# Antibody replacements against the inhibitor I9 domain of subtilisin-like protease 7

This site asks an antibody to cover a surface that is largely polar. Acidic and basic side chains lie among loops, helices and strands, along with a tryptophan and a tyrosine, and any polar group that loses its water needs a new partner. The target is the inhibitor I9 domain of subtilisin-like protease 7 from Trichophyton violaceum, and the binder is an antibody Fv. Nothing here comes from an assay: structures and effects on binding are all model predictions.

Target sequence: KYIVVMNDGISDKDFDSHRSWVNRNHRRRLIRRGAKAMGGMKHTYNFPTGLKGYSGHFDEQMINEISKRADVKYIERDARVQI

Starting Fv: VH: QVQLQESGPGLVKPSETLSLTCSVSGASISSSQWIWIRQPAGKGLEWIGRFYGSRRIYYNPSLRSRVTMSVDTSKNQFSLKLTSVTAADTAVYYCARIREGPNHPNGLAYWGQGTLVTVSS VL: DIQMTQSPATLSASVGDRVSITCRASQSVFQGLAWYQQKPGKAPKLLIYKASNLQSGVPSRFSGSGSGSEFTLTISSLQPDDFAIYYCQQSLFLPMTFGQGTKVEIK

Residues are numbered sequentially along each chain. Each variant is built on the running best and compared with it.

## Heavy-chain Y52S + P102W

This variant is predicted to bind far more weakly. In CDR-H2, heavy-chain Y52 lies against target N7 and K73 and hydrogen-bonds to N7 and the D8 backbone. In CDR-H3, P102 only skims the target around S11. Serine may lack the reach and tryptophan the room, but no reliable pose emerges to test either idea.

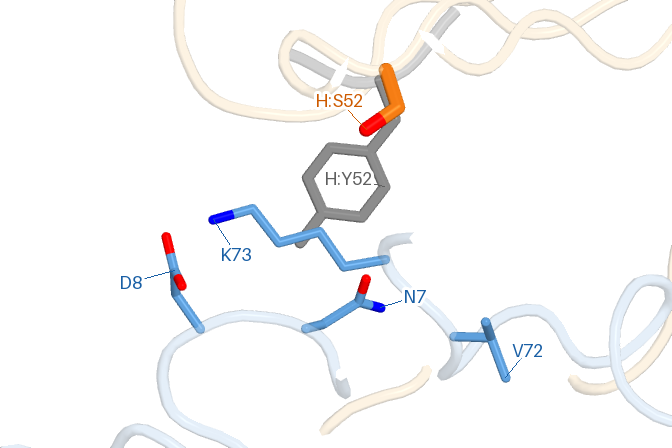
Heavy-chain Y52S beside target N7, D8, V72 and K73, with the old side chain gray, the new one orange and target residues blue. These views use one predicted model apiece and draw its polar contacts as dashes; the text follows the consensus of the predictions, so the two can differ.

## Heavy-chain R56Q + light-chain S91Y

The pair is computed to be unfavorable. Heavy-chain R56 rests on target Y74, whereas glutamine lies against K73. Light-chain Y91, despite its size, only grazes target A70, as serine does. Heavy-chain H104 also loses its contact with target N7 and its backbone hydrogen bond to D14, so the cost may extend beyond the replaced residues.

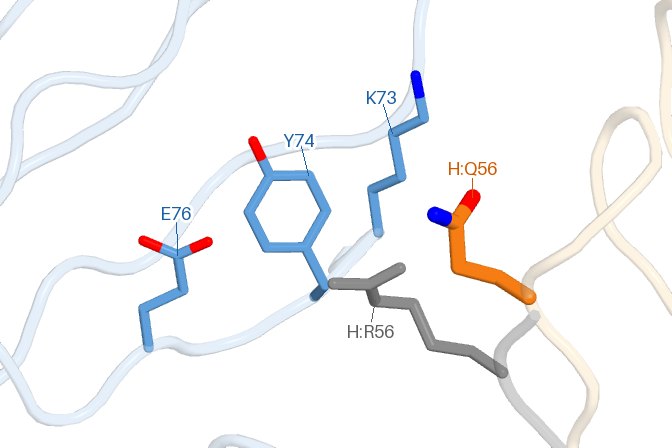
Heavy-chain R56Q with target K73, Y74 and E76.

## Heavy-chain N103S + light-chain F30Y

This variant is predicted to bind more tightly and becomes the running best. Light-chain Y30 in CDR-L1 keeps an aromatic ring against target W21, and heavy-chain 103 remains marginal to target D14. Heavy-chain P102 settles against target S11, while Y52 loses its hydrogen bond to target N7. These shifts do not clearly explain the gain.

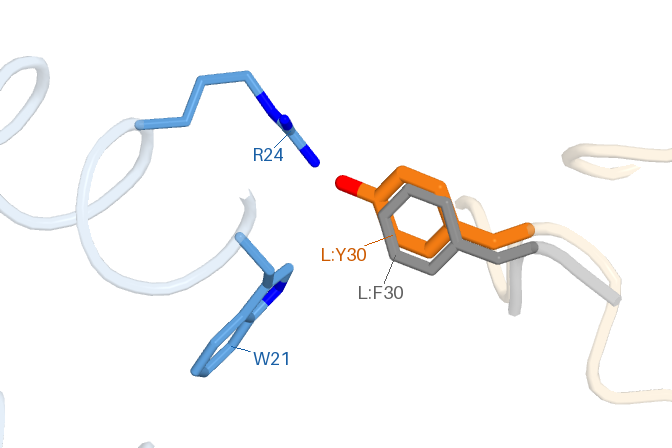
Light-chain F30Y with target W21 and R24.

## Heavy-chain Y52R + light-chain L92I

Together these replacements are predicted to be severely damaging. The complex cannot be placed with confidence. Arginine would put a positive charge where heavy-chain Y52 meets target K73. In CDR-L3, light-chain L92 touches target R69 and forms a backbone hydrogen bond with A70, which isoleucine's branching near the main chain might disturb.

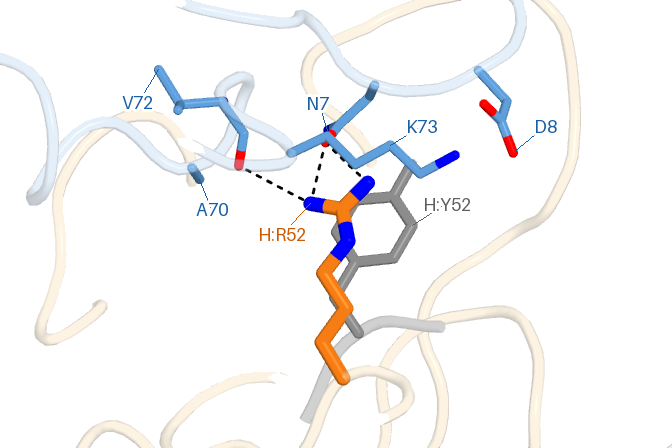
Heavy-chain Y52R with target N7, D8, A70, V72 and K73.

## Heavy-chain Q33M + light-chain Y30F + L94K

Much weaker binding is predicted, and the pose is uncertain. Heavy-chain Q33 is by now peripheral, and Y30F restores a ring that previously fitted against target W21. Light-chain L94 covers target K68 and A70 and bonds to K68 backbone to backbone. A lysine beside that lysine could be repelled, though this replacement is not isolated.

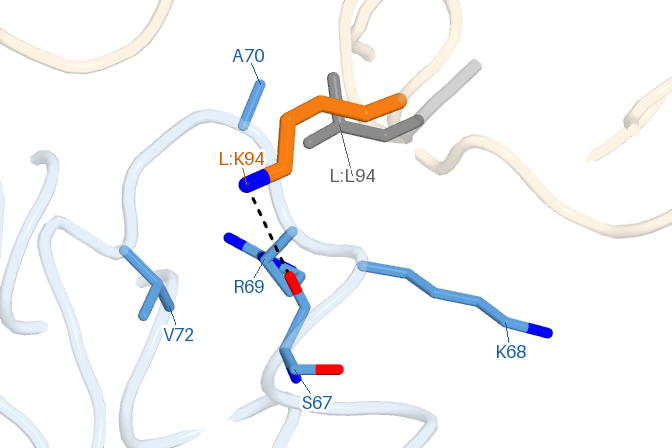
Light-chain L94K with target S67, K68, R69, A70 and V72.

## Heavy-chain P102Y + light-chain S91K

This combination is computed to be strongly unfavorable. It yields no dependable pose. Heavy-chain P102 sits against target S11 with a hydrogen bond between their backbones, so tyrosine, like tryptophan earlier, may crowd a close approach. Light-chain K91 would add a charge near target A70, whose side chain cannot compensate for it.

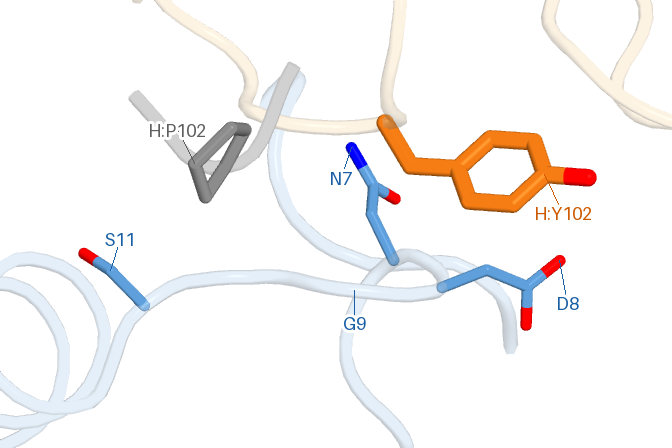
Heavy-chain P102Y, laid onto the earlier design's pose, with target N7, D8, G9 and S11.

## Heavy-chain Q33K + R50K + Y52L

The variant is predicted to bind much more weakly. Heavy-chain K50 gains hydrogen bonds to the backbone of target A70 and V72, while K33 stays peripheral. Heavy-chain L52, however, only brushes the target, giving up tyrosine's packing with N7 and K73 and its bond to the D8 backbone. Those losses plausibly outweigh the new bonds.

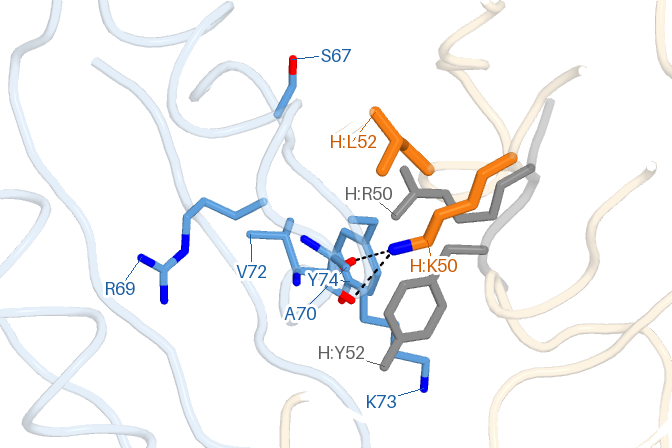
Heavy-chain Y52L + R50K, with the old binder laid onto the new pose, beside target S67, R69, A70, V72, K73 and Y74.

## Heavy-chain Y52F + R56L + Y58L

These CDR-H2 replacements are predicted to be damaging. Heavy-chain F52 still meets target N7 and K73 but has no hydroxyl for the D8 backbone. L56 lies along target K73 and Y74, and L58 loses a faint contact with target K68. Hydrophobic contact seems a poor substitute for polar bonding here, though the replacements cannot be separated.

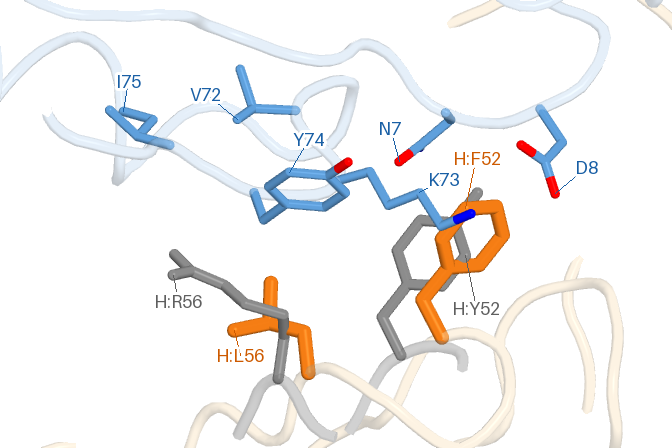
Heavy-chain Y52F + R56L with target N7, D8, V72, K73, Y74 and I75.

## Heavy-chain Q33I + H104N

The pair is predicted to be tolerated, and the running best stays as it is. Heavy-chain H104 touches target D14, A70 and D71 and bonds to D14 through its backbone; asparagine keeps no lasting contact. I33 remains marginal, and P102 loosens from target S11. In possible compensation, heavy-chain P105 reaches target A70 and Y52 gains a hydrogen bond to D8.

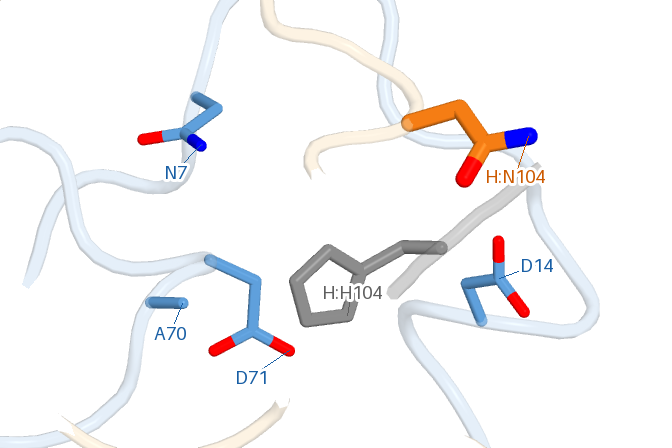
Heavy-chain H104N with target N7, D14, A70 and D71.

## Heavy-chain H104Y + light-chain K50R

Weaker binding is predicted for this variant. Light-chain R50 in CDR-L2 preserves lysine's salt bridge to target D14. Heavy-chain Y104 keeps its backbone bond to D14 but packs with target N7 in place of D14, A70 and D71, and P102 loses its packing with target S11. The larger ring may shift CDR-H3.

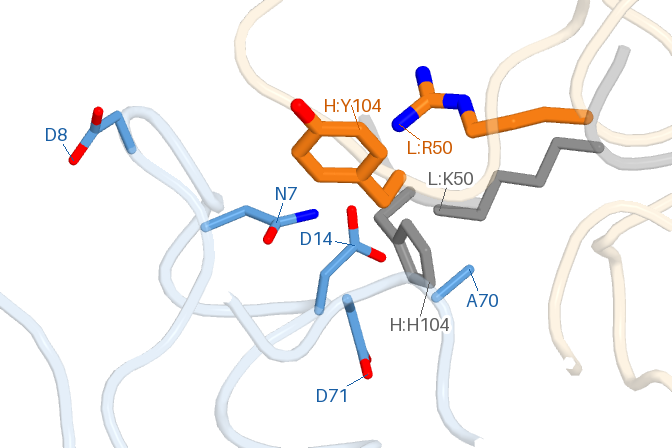
Heavy-chain H104Y + light-chain K50R with target N7, D8, D14, A70 and D71.

## Light-chain Y30F + L92G + L94M

This set is computed to be unfavorable. Light-chain F30 still meets target W21, and the CDR-L3 backbone bonds to target K68 and A70 survive. However, G92 has no side chain to cover target R69, M94 gives up packing with A70, and heavy-chain P102 loosens from target S11. Backbone pairing appears to benefit from side-chain cover.

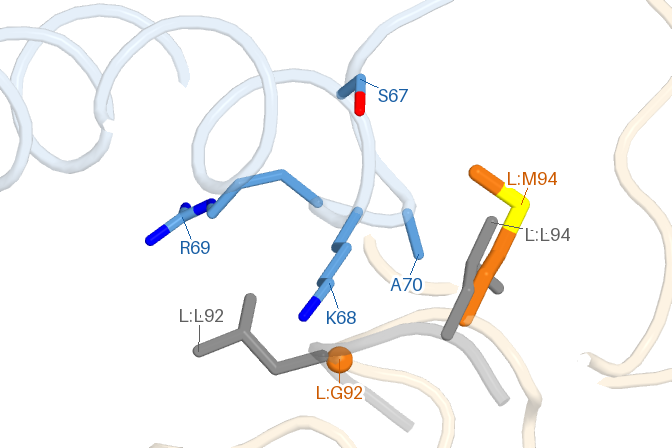
Light-chain L94M + L92G with target S67, K68, R69 and A70.

## Heavy-chain Y52L + R56Y + light-chain F93A

The model predicts far weaker binding and finds no convincing pose. Light-chain F93 spans target W21 and R69, which alanine is too small to do. Heavy-chain L52 again lacks a hydrogen-bonding side chain, and Y56 replaces the arginine against target Y74. Any of these could contribute.

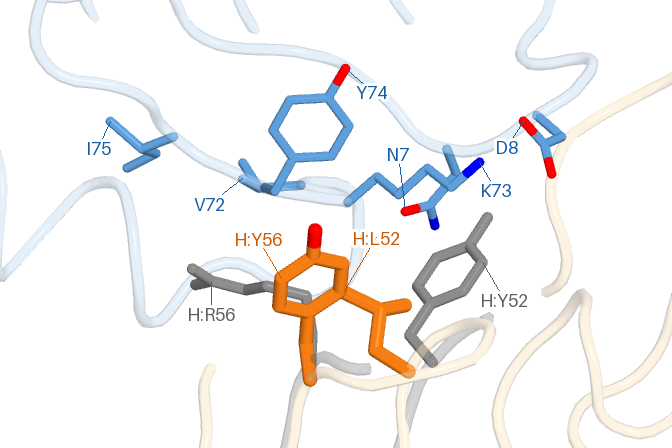
Heavy-chain Y52L + R56Y, laid onto the earlier design's pose, with target N7, D8, V72, K73, Y74 and I75.

## Light-chain Q31D + L92F

The pair is predicted to be advantageous and is carried into the running best. Light-chain F92 keeps the contact with target R69 and the backbone bond to A70, and also reaches W21. An aromatic face suits both arginine and tryptophan, making this the likelier source of the gain. Light-chain 31 makes no persistent contact either way, although its new charge could act at a distance.

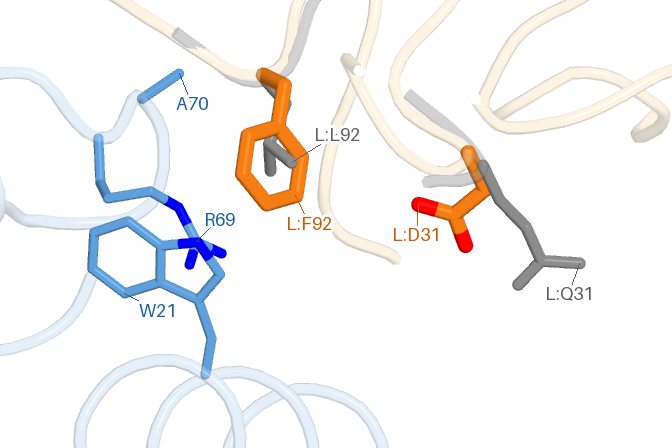
Light-chain L92F + Q31D with target W21, R69 and A70.

## Heavy-chain Y52N + I57P + P102G

Tighter binding is predicted, so this variant becomes the running best. Heavy-chain N52 trades the target D8 backbone bond for hydrogen bonds to N7 and the V72 backbone, while staying against K73. Heavy-chain R50 now bonds to the target backbone at A70 and V72, and S54 meets K73, although R56 leaves Y74.

Heavy-chain G102 keeps the backbone bond to target S11, and P57 has no stable target contact. The compact amide may let CDR-H2 sit closer to the target strand, but the credit belongs to the set.

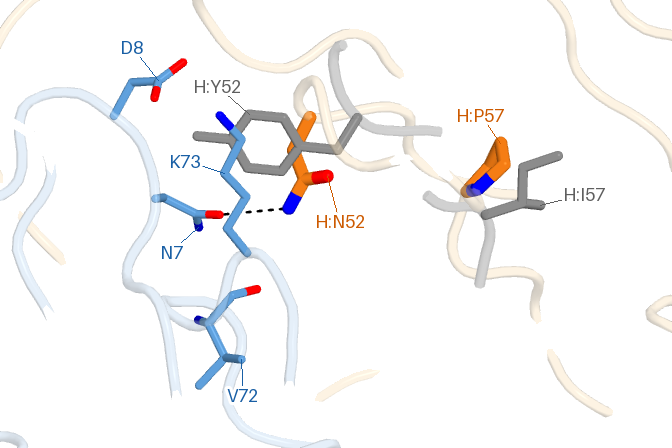
Heavy-chain Y52N + I57P with target N7, D8, V72 and K73.

## Heavy-chain G53Y + light-chain F92D

This pair is computed to be highly unfavorable. Light-chain D92 retains the backbone bond to target A70 but loses the packing with R69 and, despite its opposite charge, forms no salt bridge. Heavy-chain Y53 and P105 gain contact with target K73 and A70, respectively. Meanwhile heavy-chain R50 loses its bonds to the target backbone and N52 its bond to N7, suggesting that added bulk displaces CDR-H2.

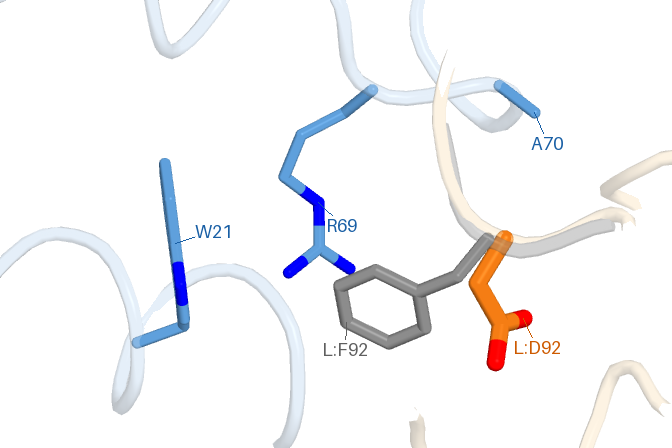
Light-chain F92D with target W21, R69 and A70.

## Heavy-chain N52Y + R55G + H104Y

The variant is predicted to bind more weakly. Heavy-chain Y52 regains the target D8 backbone bond at the expense of bonds to N7 and V72. G55 merely skirts target K73, and S54 loses K73 and Y74. Heavy-chain Y104 exchanges packing with target D14 for N7 and I10. The larger rings apparently fail to repay the contacts they replace.

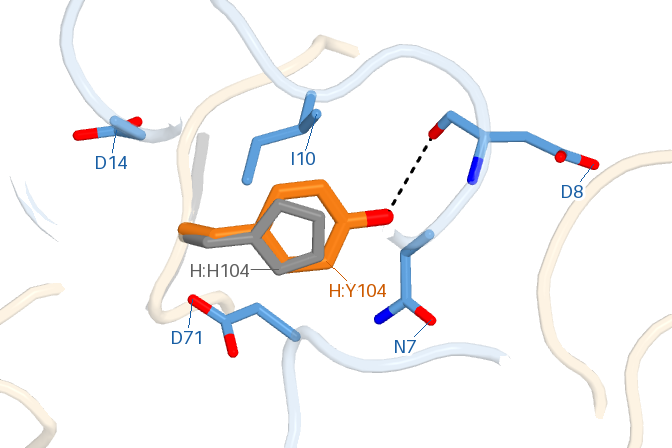
Heavy-chain H104Y with target N7, D8, I10, D14 and D71.

## What the predictions favor

The best design carries heavy-chain Y52N + I57P + P102G + N103S and light-chain F30Y + Q31D + L92F. It is predicted to bind far more tightly than the start, with a confidently modelled interface.

Final Fv: VH: QVQLQESGPGLVKPSETLSLTCSVSGASISSSQWIWIRQPAGKGLEWIGRFNGSRRPYYNPSLRSRVTMSVDTSKNQFSLKLTSVTAADTAVYYCARIREGGSHPNGLAYWGQGTLVTVSS VL: DIQMTQSPATLSASVGDRVSITCRASQSVYDGLAWYQQKPGKAPKLLIYKASNLQSGVPSRFSGSGSGSEFTLTISSLQPDDFAIYYCQQSFFLPMTFGQGTKVEIK

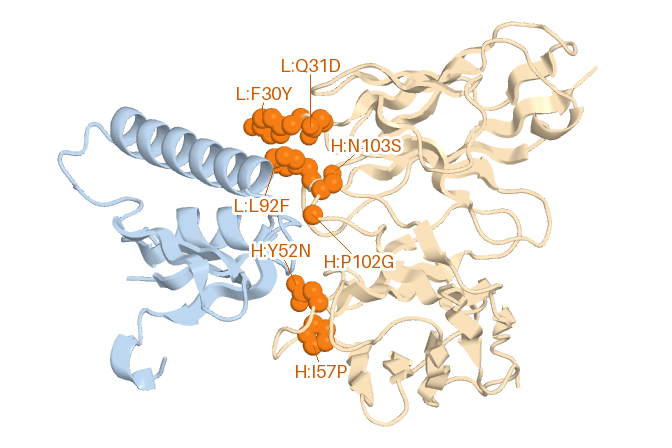
The final complex, with the target pale blue, the binder pale orange and side chains that differ from the start as orange spheres.

On the light chain, the predictions favor aromatic cover: Y30 and F93 against target W21, and F92 and F93 against R69. Light-chain L94 supplies hydrophobic contact with target K68 and A70, where the CDR-L3 backbone pairs with the target's. Light-chain K50 provides a positive partner for target D14.

On the heavy chain, they favor well-placed polar groups. R50 and N52 bond to the target backbone at A70 and V72 and to N7, with small S54 against K73 and Y74. Compact G102 pairs with the target S11 backbone. H104 meets target D14 and D71, though a variant with asparagine there is tolerated.

The predictions argue against large rings at heavy-chain 53, 102 and 104, and against serine, arginine or purely hydrophobic residues at heavy-chain 52. They also discourage stripping side-chain cover from light-chain 92 and 93, or placing charges at light-chain 91, 92 and 94. Every variant combines replacements, so each preference for a single position remains an inference.